User: The target is oxidation resistance protein 1 from Neocallimastigaceae.

Target sequence: MGSVFDESKYSIHLLGREQGAHPILTVEMAHMILPHVSPSVYKEYRNWRILYNLEYHGTNSQTMYDCVYEKSPLVVAIMDEEGYIFGAYTTDYFRNDNHYYGNGQTFLWKYVNDDSSFRFFPSTGNNQYFIISEKNYLAFGGGRGFGLYISDDFTNGFSDKCETFNNEKLSCNNQFKCVNIEIWCLEL

Starting minibinder: MKELLKRFNKRNGLLGFYLLYKAMVEAMKEAGASDEDIEEFEEAVDEVVEEDNERKRREDERRR

This is the structural model for those sequences.
């Protein structure tokens, strides 16, 4: 009887995306990300709710912070102008601190559309520079660079190797422009 | 050197500071700087970031 969980019982539902929006995350992608979230906490997770969509809510950073106010855990998904998809996961809600916060459950990811596969960049343990965000930006990672940085207009970003995640640049170039961003809250 | 880096970080913010860091390391390599000189510069950069982050974290904790 070595049965595994019935997949239909544990299907992920992506809830709340606005009609006509150009999606970034699919149910298949959510199923690929979920095993990298802490398995002991999220093995039975079924509902992901979109809180912010750049196409719908706009580029004002205060609007984004209001949309995700005190919500966690979060998955951030970005599509750039070249069609590359990448993002981050955090157990923290975003807040406007002028110093790093977060914990080692934070990770960066990128999606390889040709293979329908992911590359994940978990914490290295080399520092605690997981998240820093102020009114005019949101960033992940540190140590001689940001792993992922999004400016206050949320259309310009930067990604480089950083010591926190030992990641590669997440886009094809260090600088990129966002065509869309989705921020999802993982719900029971 | 460290004091000048602190002033730059304070004036320009962390993104600007990392961009300066990368540009400076590239210039040092093109000028033939030793690995030891580059490492010393990189360590100074790390110290400035760590000290700034810790000071701000402590200030935030005092405000609760």

Model: All structures and binding outcomes here are predictions, with no measurements behind them.

User: What happens with glutamate in place of both Asn53 and Asp60 in the binder?

Model: Predicted affinity is lower than for the starting design, which remains the reference. On helix 3, Glu53 keeps the hydrogen bond to the target's Tyr100 backbone, while Glu60 still bonds to target His99 near the negatively charged Asp97. These largely unchanged contacts do not explain the loss.

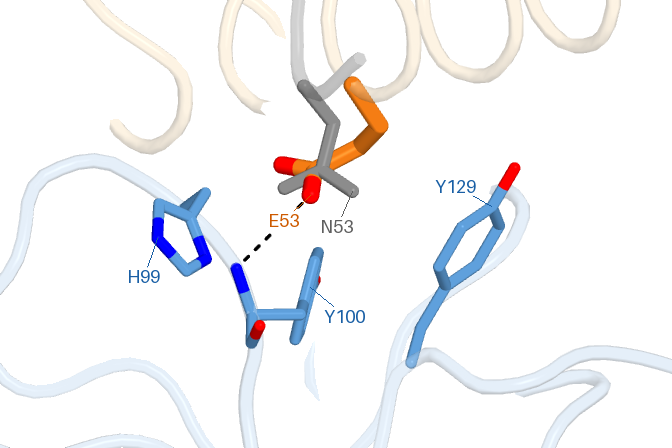
Glutamate in place of binder Asn53, with the old side chain gray, the new one orange, and target His99, Tyr100 and Tyr129 blue. Here and below, any dashes link polar atoms that lie close in one sampled model; the text follows the consensus of the predictions, so the two can differ.

User: What about aspartate in place of Tyr18 and asparagine in place of Glu42?

Model: This candidate underperforms in silico. Tyr18, on helix 2, lies against the target loop from Arg144 to Phe146. Aspartate adds hydrogen bonds to target Tyr100 and Gly145 but loses touch with Arg144, and Asn42 on helix 3 gives up a salt bridge to that arginine. Losing either the ring or the charge pair could be responsible.

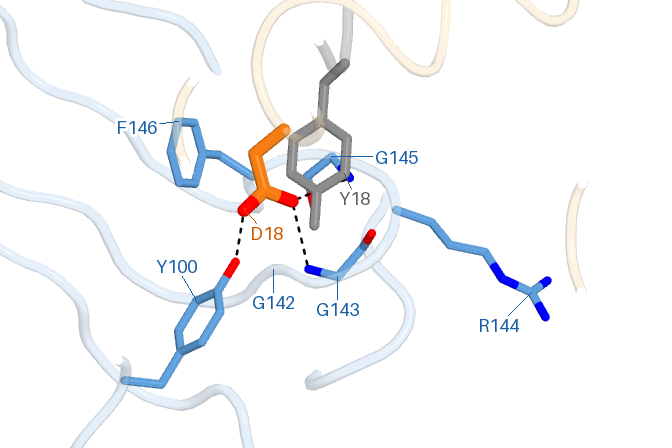
Aspartate in place of binder Tyr18, beside target Tyr100 and Gly142 through Phe146.

User: And proline in place of Leu15, with lysine in place of Arg57?

Model: Predicted affinity is higher, making this the reference. On helix 2, Pro15 keeps leucine's contacts with target Phe146 and Tyr149 and adds Tyr137, so its compact ring may fit this aromatic cluster better. Lys57 rests against target His99 as arginine did. The contacts point toward proline, though the two effects are not separated.

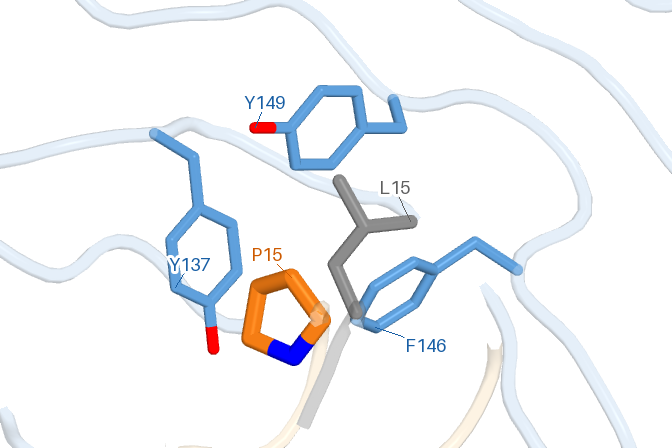
Proline in place of binder Leu15, with target Tyr137, Phe146 and Tyr149.

User: How does leucine in place of Pro15 fare alongside alanine in place of Glu43?

Model: It underperforms the reference in silico. Leucine reaches target Phe158 but loses Tyr137, consistent with a preference for proline. However, Ala43 drops a glancing contact with target Arg144, and binder Glu39 loses its salt bridge to that residue, which may also matter.

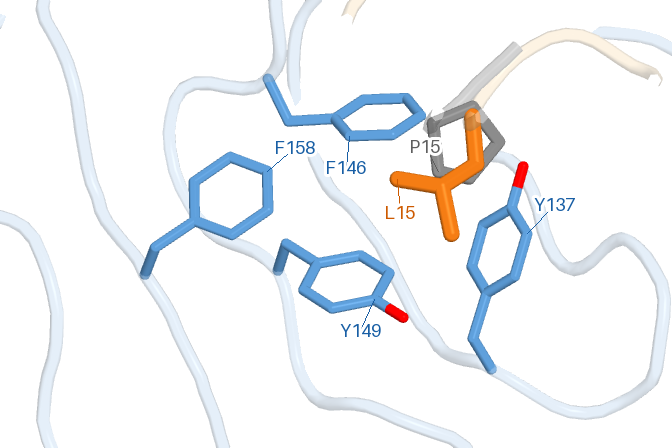
Leucine in place of binder Pro15, with target Tyr137, Phe146, Tyr149 and Phe158.

User: What comes of leucine in place of Lys6 and arginine in place of Lys56?

Model: The pair lowers predicted affinity. Position 6, on helix 1, makes no lasting target contact either way. On helix 3, Arg56 trades lysine's contact with target His99 for a hydrogen bond to the Asn98 backbone and a salt bridge to Glu134. These polar links may not repay the lost packing, although an effect of Leu6 cannot be excluded.

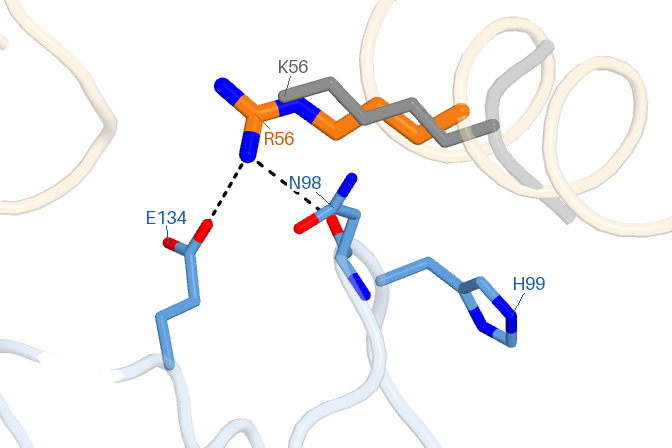
Arginine in place of binder Lys56, near target Asn98, His99 and Glu134.

User: What about valine in place of Asn9 and serine in place of Asp60?

Model: Predicted affinity is about the same, so the reference stays. Position 9 remains off the interface. Ser60 removes a negative charge near target Asp97 but loses the hydrogen bond to His99, while binder Arg64 loses its salt bridge to Asp97. Those effects may cancel.

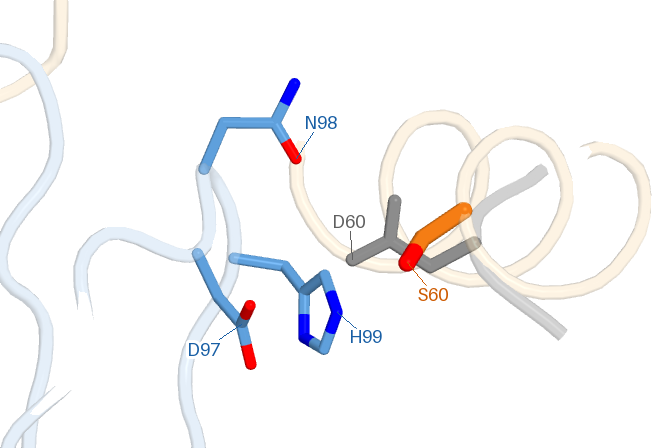
Serine in place of binder Asp60, near target Asp97, Asn98 and His99.

User: And arginine in place of both Tyr21 and Glu50?

Model: This candidate outperforms the reference in silico and replaces it. Arg21, on helix 2, lies against target Arg144 as tyrosine did and adds a hydrogen bond to its backbone. Arginine's long, donor-rich side chain may suit that spot despite the like charges. Meanwhile, Arg50 on helix 3 only grazes target Tyr129, where glutamate formed a hydrogen bond, and target Arg144 loses a hydrogen bond from binder Lys22 and a salt bridge from binder Glu42. Neither substitution can take sole credit.

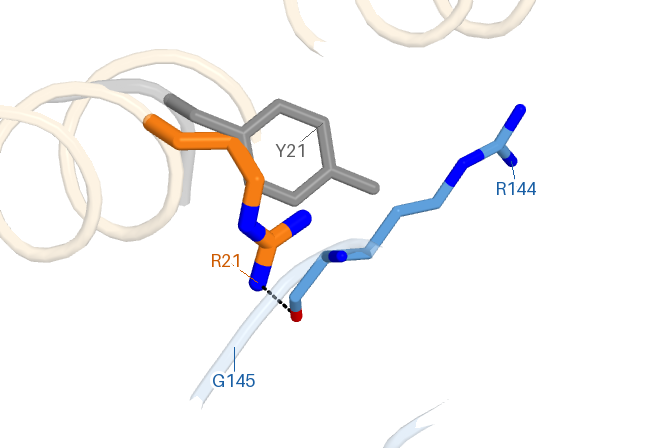
Arginine in place of binder Tyr21, beside target Arg144 and Gly145.

User: What do serine in place of Asp46 and aspartate in place of Asn53 do?

Model: They leave predicted affinity essentially unchanged and are not kept. Ser46, on helix 3, exchanges a salt bridge to target Arg144 for a hydrogen bond, perhaps compensated by less repulsion from target Glu163. Asp53, similar in size to asparagine, preserves the bond to the target's Tyr100 backbone and also touches Tyr129.

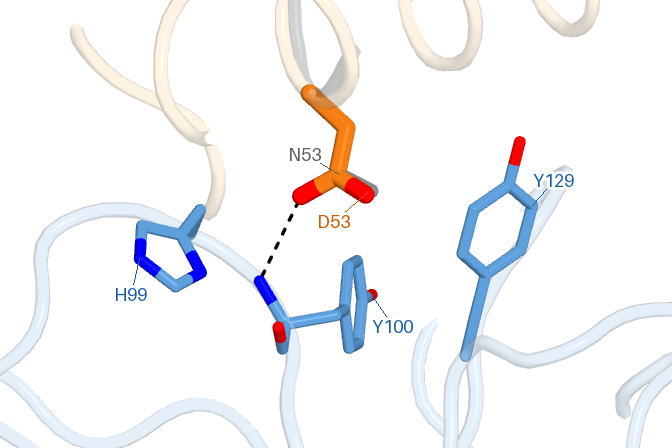
Aspartate in place of binder Asn53, with target His99, Tyr100 and Tyr129.

User: How about leucine in place of Pro15 with arginine in place of Lys22?

Model: Predicted affinity comes out lower. Arg22 retains the salt bridge to target Asp160 and adds a hydrogen bond to Asn174, but Leu15 again loses target Tyr137. Two losses with different accompanying substitutions strengthen the inference that proline fits better.

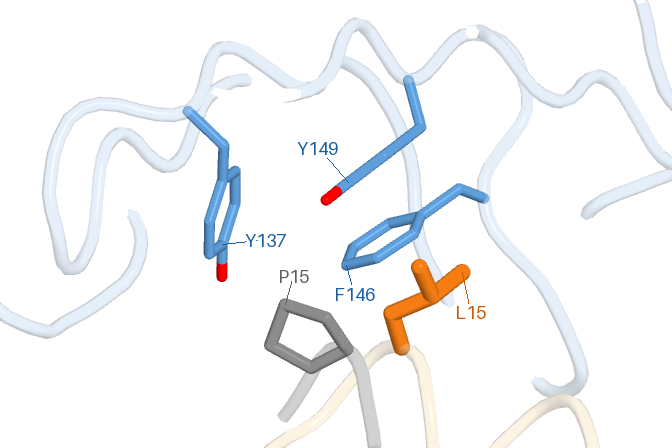
Leucine in place of binder Pro15, beside target Tyr137, Phe146 and Tyr149.

User: What follows from asparagine in place of Glu39 and threonine in place of Asp60?

Model: The candidate is roughly level in silico, and the reference stands. On helix 3, Asn39 gives up the salt bridge to target Arg144. Thr60 keeps a hydrogen bond to target His99 without placing a charge near Asp97. The changes may be individually minor or may offset each other.

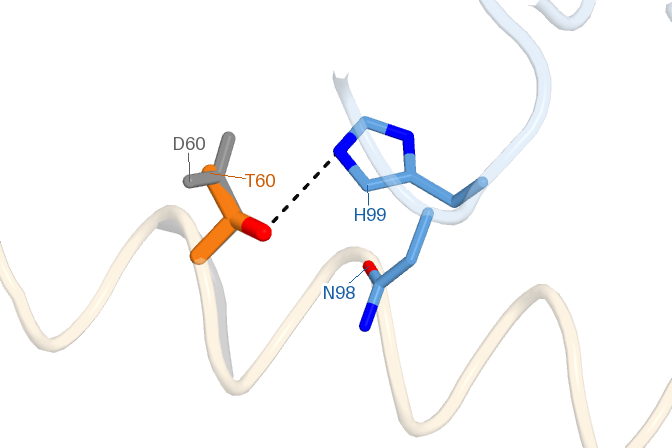
Threonine in place of binder Asp60, near target Asn98 and His99.

User: And tyrosine in place of Arg21, together with arginine in place of Lys56?

Model: Predicted affinity is far lower. Tyr21 loses the backbone hydrogen bond to target Arg144, although binder Lys22 and Glu42 regain their polar links to it. Arg56 again leaves target His99 and pairs with Glu134. Both substitutions may contribute to so large a drop.

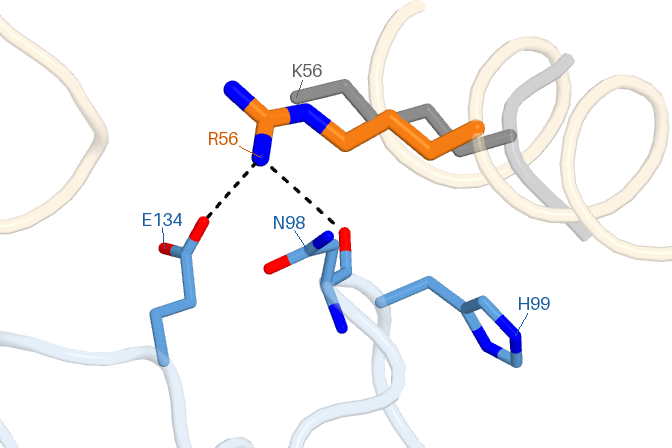
Arginine in place of binder Lys56, with target Asn98, His99 and Glu134.

User: What about asparagine in place of Asp60 and phenylalanine in place of Arg64?

Model: There is no clear change in predicted affinity, so neither carries forward. Asn60 keeps the contacts with target His99, adds a hydrogen bond to Asn98 and removes the charge near Asp97, without evident benefit. Position 64, at the binder's tail, has no persistent target contact before or after.

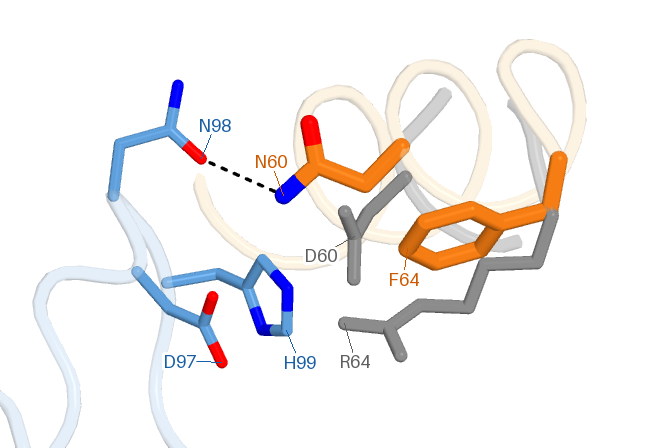
Asparagine in place of binder Asp60 and phenylalanine in place of Arg64, with target Asp97, Asn98 and His99.

User: How do lysine in place of Leu19 and glutamate in place of Asp60 compare?

Model: They roughly match the reference in silico and are set aside. On helix 2, Lys19 just brushes target Phe158, where the reference's leucine has no stable contact. Glu60 meets target His99 much as aspartate does. Its tolerance here suggests that Glu53 was the liability in the first candidate, though the backgrounds differ.

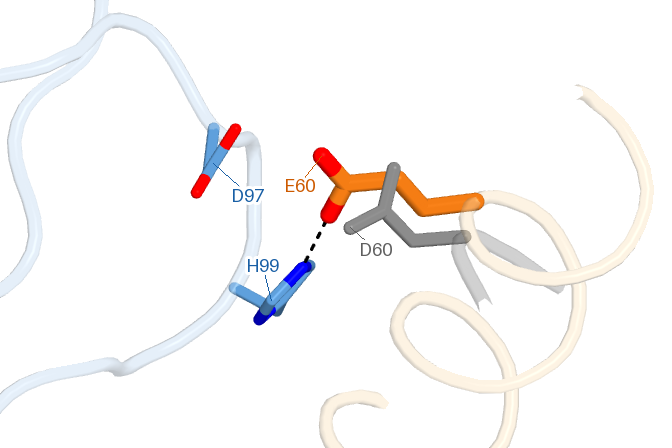
Glutamate in place of binder Asp60, near target Asp97 and His99.

User: What happens with tyrosine in place of Arg21 and aspartate in place of Glu42?

Model: This combination underperforms in silico. Position 21 again loses its hydrogen bond to the target's Arg144 backbone, while binder Lys22 regains one. Asp42 forms a salt bridge to that arginine, but binder Glu39 loses its own. Removing Arg21 is a plausible cause, though the rearranged acids may contribute.

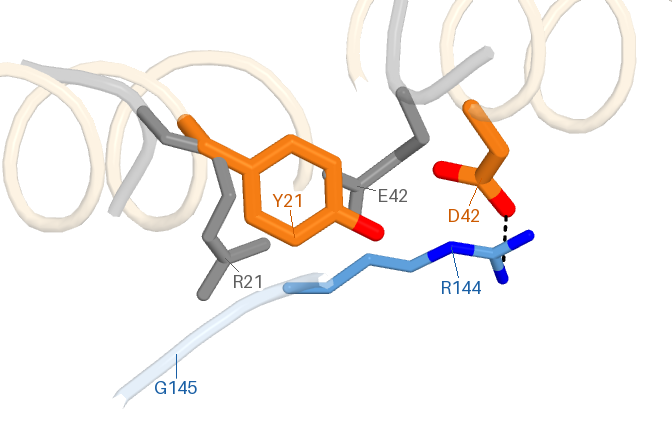
Tyrosine in place of binder Arg21 and aspartate in place of Glu42, beside target Arg144 and Gly145.

User: And methionine in place of Leu19 with tyrosine in place of Arg21?

Model: Predicted affinity is lower than the reference's. Neither residue at 19 holds a target contact. This time Tyr21 does hydrogen-bond to the target's Arg144 backbone, so that bond alone cannot explain why every return to tyrosine fares worse. Arginine's charge or flexibility may matter, but the contacts do not settle it.

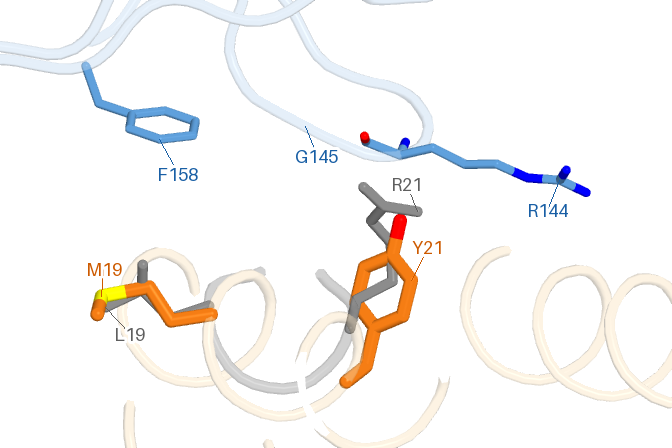
Tyrosine in place of binder Arg21 and methionine in place of Leu19, with target Arg144, Gly145 and Phe158.

User: Which design is best overall?

Model: It is the one with proline in place of Leu15, arginine in place of Tyr21 and Glu50, and lysine in place of Arg57. Its predicted affinity is far higher than the starting design's, and its interface is modelled with confidence.

Final sequence: MKELLKRFNKRNGLPGFYLLRKAMVEAMKEAGASDEDIEEFEEAVDEVVREDNERKKREDERRR

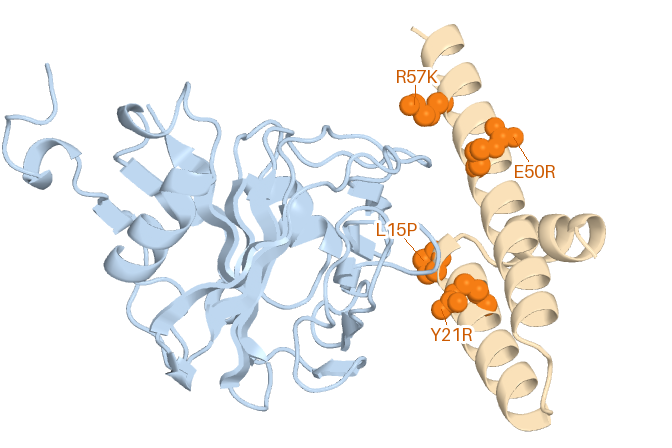
The final complex, with the target pale blue, the binder pale orange and the side chains that differ from the start as orange spheres.

User: What does this target want from a binder?

Model: The predictions favor nonpolar packing from helix 2 around target Phe146. Binder Leu14 also meets target Tyr100 and Ile132, compact Pro15 meets Tyr137 and Tyr149, and aromatic Tyr18 covers the Arg144 loop. Beside them, the favored design uses arginine at 21 for the target's Arg144 backbone and lysine at 22 for Asp160.

On helix 3, it places acids at 39, 42 and 46 around target Arg144, though not every salt bridge appears essential. A short polar residue at 53 suits the target's Tyr100 backbone, lysines at 56 and 57 lie against target His99, and position 60 accepts varied polar side chains.

The predictions disfavor candidates with leucine at 15, tyrosine at 21 or arginine at 56 and, on thinner evidence, glutamate at 53 or aspartate at 18 paired with asparagine at 42. Because substitutions come in pairs, each preference is an inference, and extra hydrogen bonds alone are a poor guide to predicted affinity.